# Mutations in a nanobody designed against a clostridial single-stranded DNA-binding protein

Target, single-stranded DNA-binding protein from Clostridia: MNKVNIIGNVTKDLELKTSESGGTPYVQFIVALNEYIYGTKEKKAIFLETVAFGRQAEVLAAHLVKGSKIAIEGKLSTGSYINKNGVKSYSTKIIVEDFTFVDSKRAIS

Starting nanobody, numbered sequentially along the chain: QVQLVESGGGVVQPGRSLRLSCAASGSLSSLLLIGWYRQAPGKQRELVASIIIRNGKKNYADSVKGRFTISRDNSKNTMYLQMNSLKPEDTAVYYCYAIDISFLPGGKPEDYAYWGQGTQVTVSS

Computed backbone of the complex, before any changes:
């Protein structure tokens, strides 16, 4: 099982892009959330790299702005690459499988 | 309800141009994004170009960058796709589509969009 559920705020406006090989739209963005530091009353910010594809990417890019709150259900994906120093490095991202817009700013009319 | 009607398709020789139009009508105030997808025979539908309504930002598939330009005229509720330097690989049915926030939060991704009927573009000598 590979499942992740997060809720947090988008750190900047999203930029919709299209993949080279198939014309599939996608977005890459960061979700910020706060978690308590174990054994304290203080919190720290956690920044999670997130990717969505297809129609979900289009909806997210068109609706979310910097600061928007979103709930995401997805999975972890880890890739490797050779960095500029020739060393193998790894990156982990959340792949969106489902989402819910949490706020709504206009919740109050 | 939103209705989308495409026009401007046809048969042209390679290197020529066409301009597609998509007229939108109905309840348009909740649209998030409008654009074009295309589907060639035996292939899956792919994004060509789109515009985000709130900020006007445009996105293009790499295969059409520099050749196609998407634009819209808000006073006429019409979107355009200018297709220059057409190639045989551009042959497809072109669909206008629009994403509407009012389908959220409960719909499936394909339920977020209205689609036109499609207009055929054929590039052949």

All structures described here, and all gains, losses and neutral effects, are computed rather than measured.

## 1. Y97P/I99F/L104E/P109R

Compared with the starting design, Y97P/I99F/L104E/P109R is predicted to reduce affinity greatly. In the original CDR3, Y97 hydrogen-bonds to target E58, I99 packs against target R55, E58 and V59, L104 meets target F101, and P109 rests on target R55. The mutant cannot be placed reliably. Losing the tyrosine hydroxyl or introducing charges could each contribute.

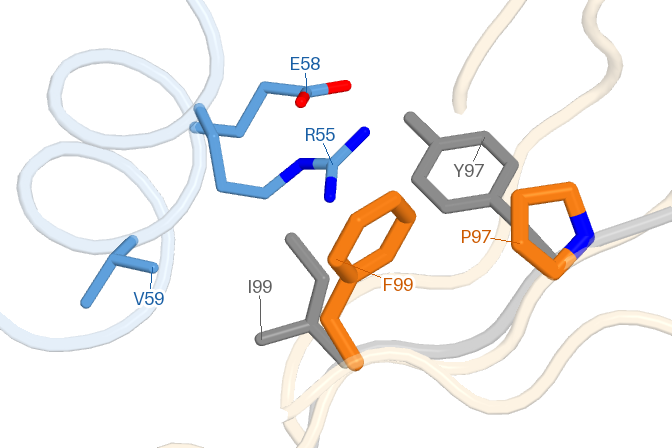
I99F and Y97P overlaid on the earlier pose near target R55, E58 and V59, with old side chains gray, new ones orange and target residues blue. Each close-up shows one of several predicted models, with close polar atoms joined by dashes; some don't hold up in repeat predictions, and the text doesn't count them.

## 2. R54I

The R54I mutant is a much weaker predicted binder than the starting design. In CDR2, R54 hydrogen-bonds to the backbone of target A61, A62 and L64, at the end of a helix. Isoleucine has no side-chain donor, which probably explains why no dependable binding mode emerges.

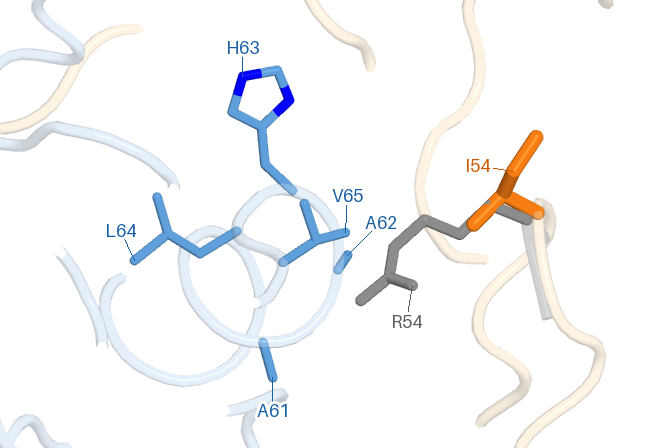
R54I overlaid on the earlier pose near target A61, A62 and L64.

## 3. P109Y

Bearing P109Y, the nanobody is expected to bind more strongly. Whereas the proline rested on target R55, the tyrosine packs against target V59, F99 and F101, a hydrophobic patch spanning helix and strand whose burial may explain the gain. Binder L32 and F103 also gain contacts, while I99, I101 and L104 lose some. This mutant becomes the working design.

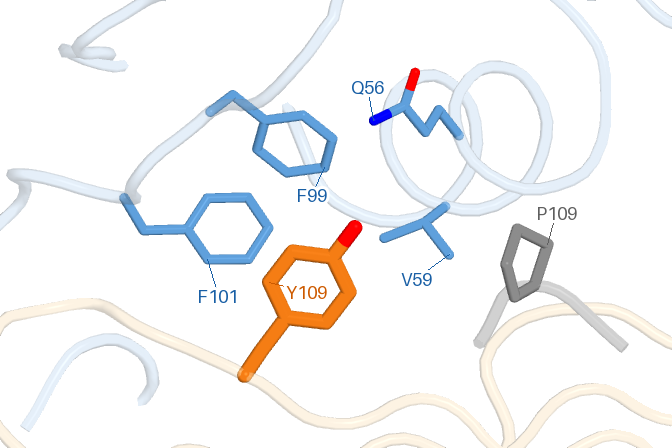
P109Y near target V59, F99 and F101, with the old binder overlaid on the new pose.

## 4. K108R

K108R leaves the modelled hold on the target about as it was. Both side chains merely graze target T100 from CDR3, so exchanging one positive charge for another appears to matter little. The mutation is not kept.

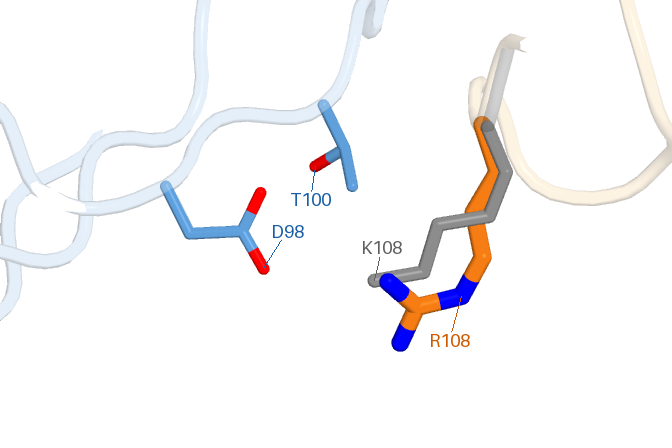
K108R near target D98 and T100.

## 5. Y97F/L104M/Y109F/Y112F

Y97F/L104M/Y109F/Y112F is predicted to lower affinity sharply relative to the working design, and yields no trustworthy complex. Binder L104 and Y112 had little or no contact, and phenylalanine retains the ring with which Y109 covered the hydrophobic patch. Y97F removes the hydroxyl that bonded to target E58, making it a plausible, though not isolated, cause.

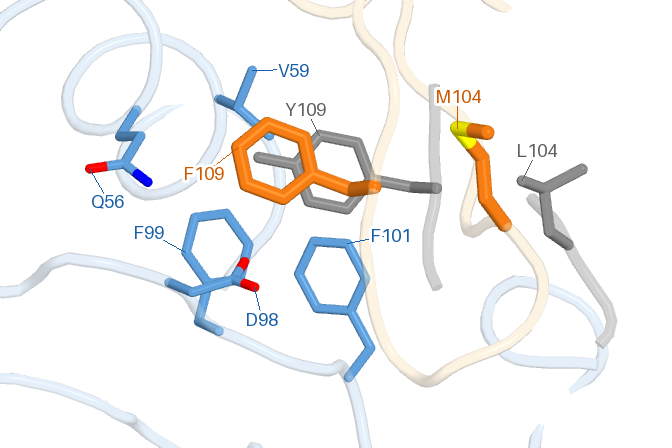
Y109F and L104M overlaid on the earlier pose near target V59, F99 and F101.

## 6. L32V/L33P

Set against the working design, L32V/L33P is a far weaker binder in the model. These CDR1 leucines lie on the target helix, L32 against V59 and A62, and L33 against E58. The mutant's position is uncertain; valine may be too short, or proline may distort the loop.

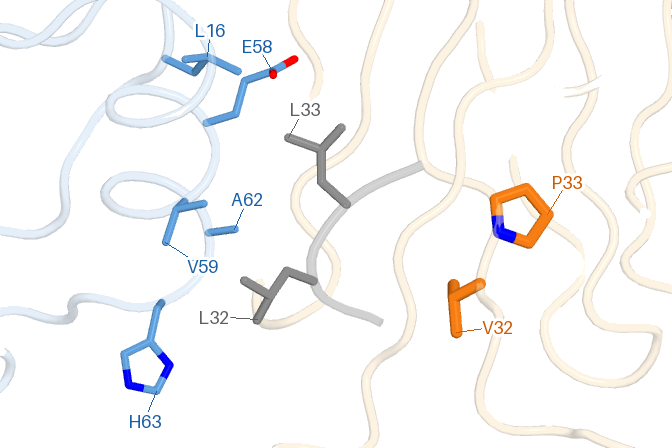
L32V and L33P overlaid on the earlier pose near target E58, V59 and A62.

## 7. I99F/K108Y

With I99F/K108Y, the nanobody is expected to bind with essentially unchanged strength. Binder position 99 trades target R55 for V59 while keeping E58, and Y108 packs on target T100, which lysine only brushed. Binder I101 gains contact with target V59 as L32 loses it. Packing seems redistributed rather than improved, and the working design stands.

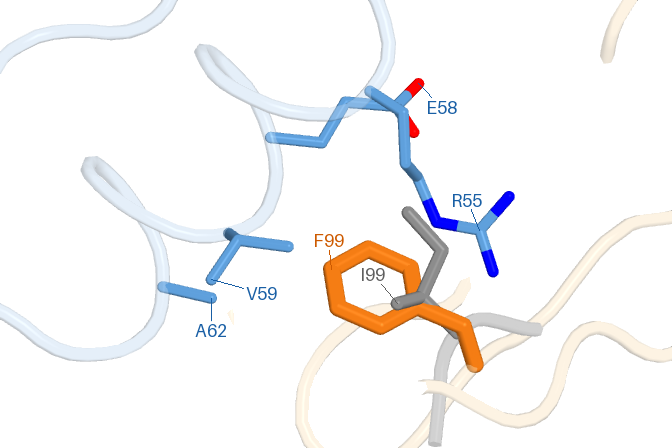
I99F near target R55, E58 and V59.

## 8. I52W

I52W makes the predicted hold much looser than that of the working design. In CDR2, I52 packs against the small target residue A62. Tryptophan is probably too bulky so close to the helix, and the model finds no convincing placement.

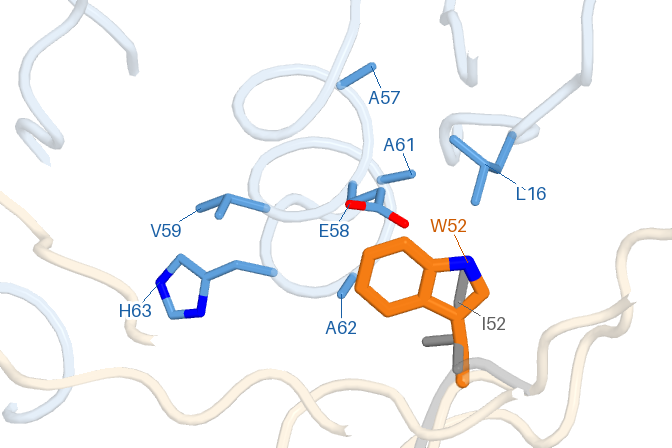
I52W overlaid on the earlier pose near target A61 and A62.

## 9. G107S/Y109E

G107S/Y109E is predicted to weaken affinity severely, leaving the complex undefined. In the working design's CDR3, G107 forms a backbone-to-backbone hydrogen bond with target F101, and Y109 covers target V59, F99 and F101. Serine may disfavor the backbone shape that glycine allows, while glutamate would bring charge to a nonpolar surface.

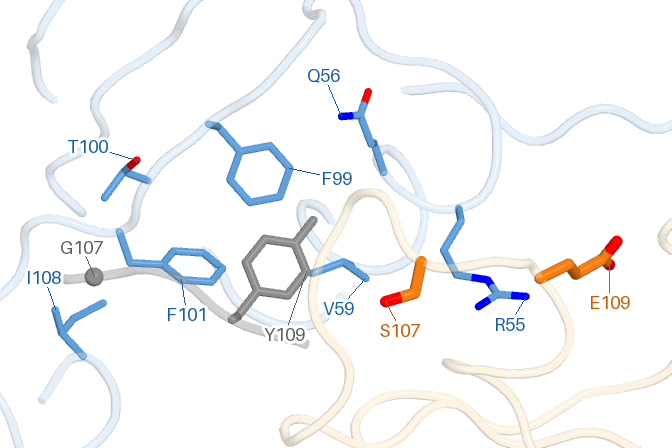
Y109E and G107S overlaid on the earlier pose near target V59, F99 and F101.

## 10. L33I/Y109P/D111S/A113V

The L33I/Y109P/D111S/A113V mutant is a much poorer predicted binder than the working design. The mutations alter L33 against target E58, Y109 on the hydrophobic patch and A113 at the edge of target R55, and remove the salt bridge from D111 to that arginine. No reliable structure results, so their effects cannot be separated.

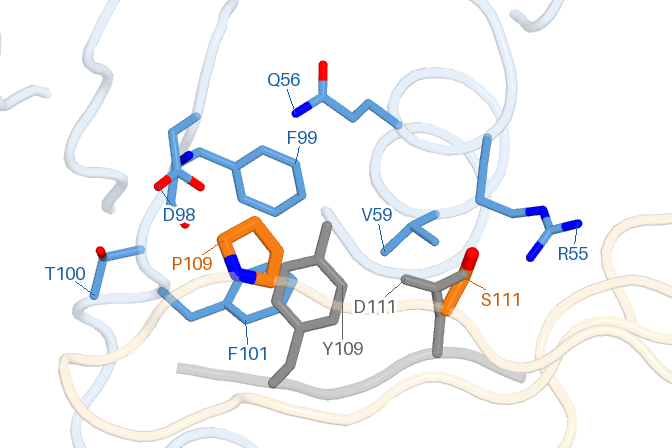
Y109P and D111S overlaid on the earlier pose near target R55, V59, F99 and F101.

## 11. I52L/Y109W

Carrying I52L/Y109W, the nanobody is computed to bind far less strongly and has no well-defined orientation. Both mutations preserve hydrophobicity but change shape, at target A62 for position 52 and at target V59, F99 and F101 for position 109. At least one site therefore seems to need a particular fit.

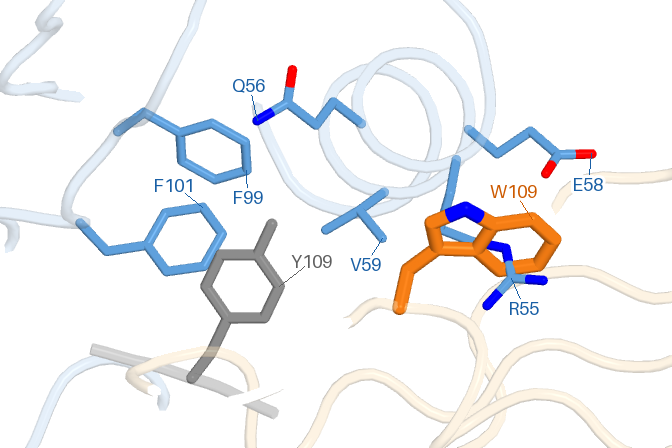
Y109W overlaid on the earlier pose near target V59, F99 and F101.

## 12. L32Y/R54Y/Y112F/A113V

L32Y/R54Y/Y112F/A113V loosens the modelled hold considerably versus the working design, and no credible complex forms. Binder Y112 and A113 only skimmed target R55. Likelier causes are a large ring where L32 fitted against target V59 and A62, and removal of the arginine that bonded to the backbone of target A62 and L64.

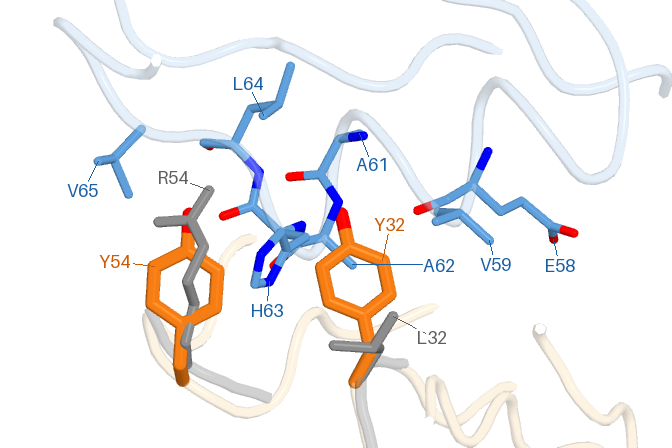
R54Y and L32Y overlaid on the earlier pose near target V59, A62 and L64.

## 13. I101L/F103I/E110N/A113V

Compared with the working design, I101L/F103I/E110N/A113V is predicted to enhance affinity. Binder L101 packs against target V59, H63 and F101, where isoleucine made only glancing contact, and V113 settles on target R55, which alanine hardly reached. I103 keeps target H63 and F101 but gives up target A107, while position 110 still has no steady partner.

Outside these CDR3 mutations, binder L32 gains target H63, L33 gains target A62, and Y109 loses target V59. Closer nonpolar packing plausibly explains the improvement, though no single mutation can be credited. All four enter the working design.

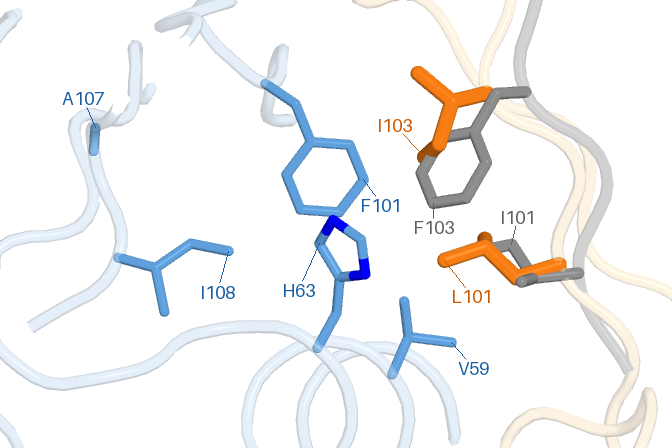
F103I and I101L near target V59, H63 and F101.

## 14. I52Y/I99V/L101F/D111T

The I52Y/I99V/L101F/D111T mutant is a weaker predicted binder than the new working design. Binder Y52 adds target A61 to A62, and the phenylalanine at 101 retains the leucine's partners. However, V99 no longer reaches target E58, and T111 only grazes target V59, on which aspartate packed. CDR1 contacts also rearrange. The losses appear to outweigh the additions, so the mutant is set aside.

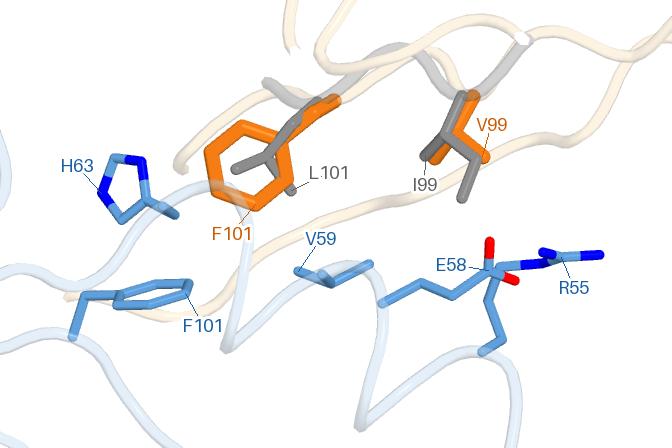
L101F and I99V near target R55, E58, V59, H63 and F101.

## 15. L32N

Bearing L32N, the nanobody is expected to bind much less strongly. Leucine packed against target V59, A62 and H63, whereas asparagine only brushes the last two. Binder E46, L47 and I103 also lose contacts, although L33, I52 and R54 gain some. This single mutation suggests that the helix face needs a nonpolar partner here.

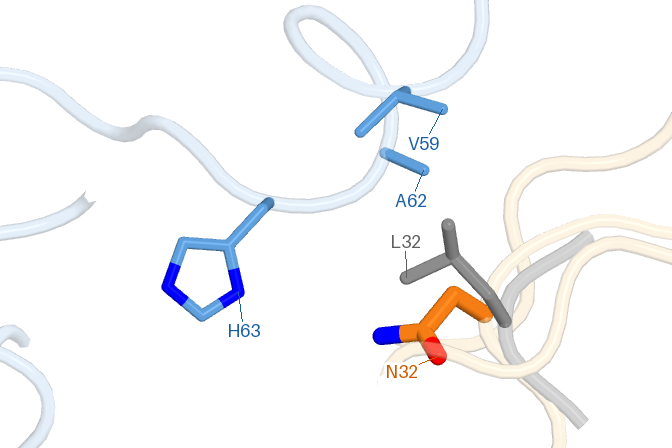
L32N near target V59, A62 and H63.

## 16. R54S

R54S leaves the computed hold far looser than that of the working design. Serine makes no lasting contact where arginine bonded to the backbone of target A62 and L64. The nanobody shifts, and its framework L47 loses a backbone hydrogen bond to target G23. Together with R54I, this implies that arginine's reach and hydrogen-bond donors anchor the whole pose.

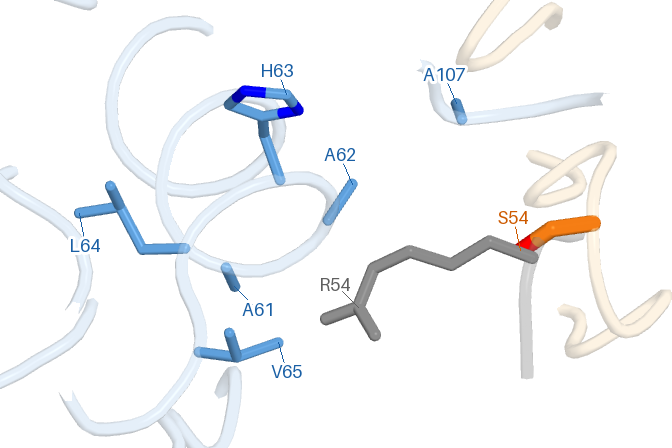
R54S near target A61, A62 and L64.

## 17. L32I/Y109P

L32I/Y109P is predicted to raise affinity over the working design. Binder I32 retains target V59 and A62 but not H63. P109 now packs on target F99 and F101, just as the tyrosine did, so an aromatic ring seems unnecessary in this context.

Binder L33 gains target E58, I52 gains target A61, and R54 adds a hydrogen bond to the backbone of that alanine. Meanwhile, binder Y37 loses its bond to target E58, and I103 leaves target H63. These mixed changes do not clearly explain the gain. Both mutations are carried forward.

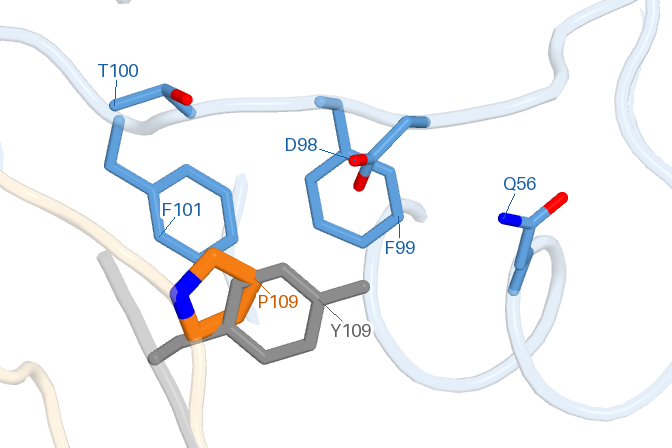
Y109P near target F99 and F101.

## 18. L31F/I32D/L33I/I52T

Set against the updated working design, L31F/I32D/L33I/I52T is a much weaker predicted binder, with an uncertain placement. Binder L31 had no steady contact, but I32, L33 and I52 together covered target E58, V59, A61 and A62. Aspartate and threonine make that covering more polar, which probably suits the largely nonpolar helix face poorly.

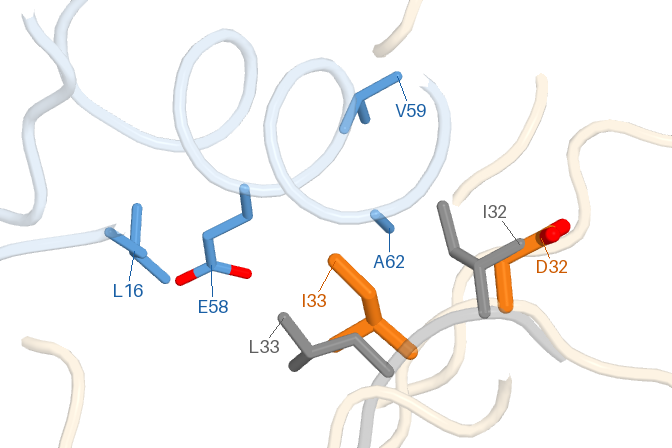
L33I and I32D near target E58, V59 and A62.

## 19. I52N/K108N

With I52N/K108N, the nanobody is expected to bind far less strongly than the working design and cannot be positioned reliably. I52 packed on target A61 and A62, and K108 had come to form a salt bridge with target D98. Asparagine offers neither the nonpolar surface nor the charge, and either loss could matter.

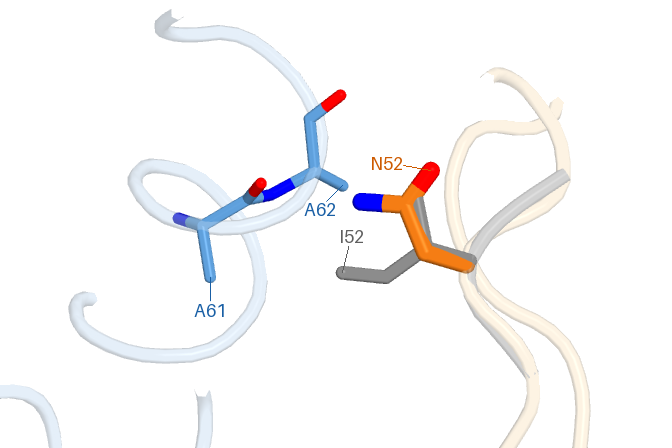
I52N overlaid on the earlier pose near target A61 and A62.

## The resulting design and what the target favors

The best design is mutant 17, which carries L32I/I101L/F103I/E110N/A113V relative to the start and has proline again at 109. It is predicted to bind far more strongly than the starting nanobody, through a confidently modelled interface.

Final sequence: QVQLVESGGGVVQPGRSLRLSCAASGSLSSLILIGWYRQAPGKQRELVASIIIRNGKKNYADSVKGRFTISRDNSKNTMYLQMNSLKPEDTAVYYCYAIDLSILPGGKPNDYVYWGQGTQVTVSS

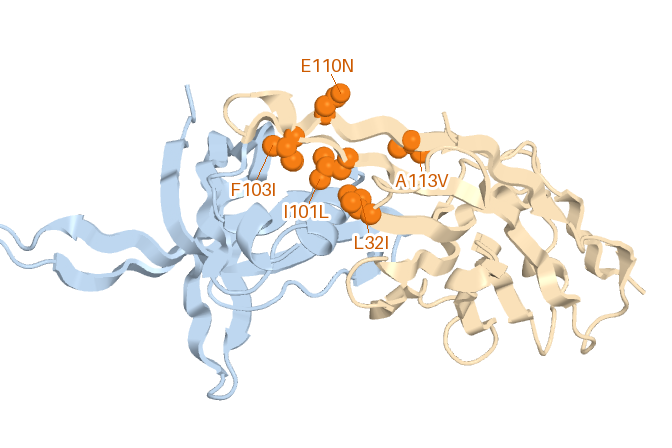
The whole final complex, with the target pale blue, the binder pale orange and side chains that differ from the start as orange spheres.

The predictions favor closely fitting nonpolar side chains on the target helix: isoleucine or leucine at binder position 32 against target V59 and A62, and isoleucine at 52 against target A61 and A62. Around target F99 and F101, they favor leucine at binder position 101, isoleucine at 103, and proline or tyrosine at 109, depending on context.

Among polar contacts, binder R54 has the clearest support, bonding to the target backbone at the helix end. The favored design also retains Y97 bonded to target E58, G107 paired with the backbone of target F101, and salt bridges from K108 to target D98 and D111 to target R55. Evidence for these is less direct, and position 108 tolerated arginine and tyrosine earlier. Binder L47 and N59, which hydrogen-bond to target G23 and T18, were never varied.

The predictions argue against replacing binder R54, placing a polar residue at 32 or putting tryptophan at 52. Less certainly, since other mutations accompanied them, they also disfavor polar residues at 52, charge at 109 and loss of the Y97 hydroxyl.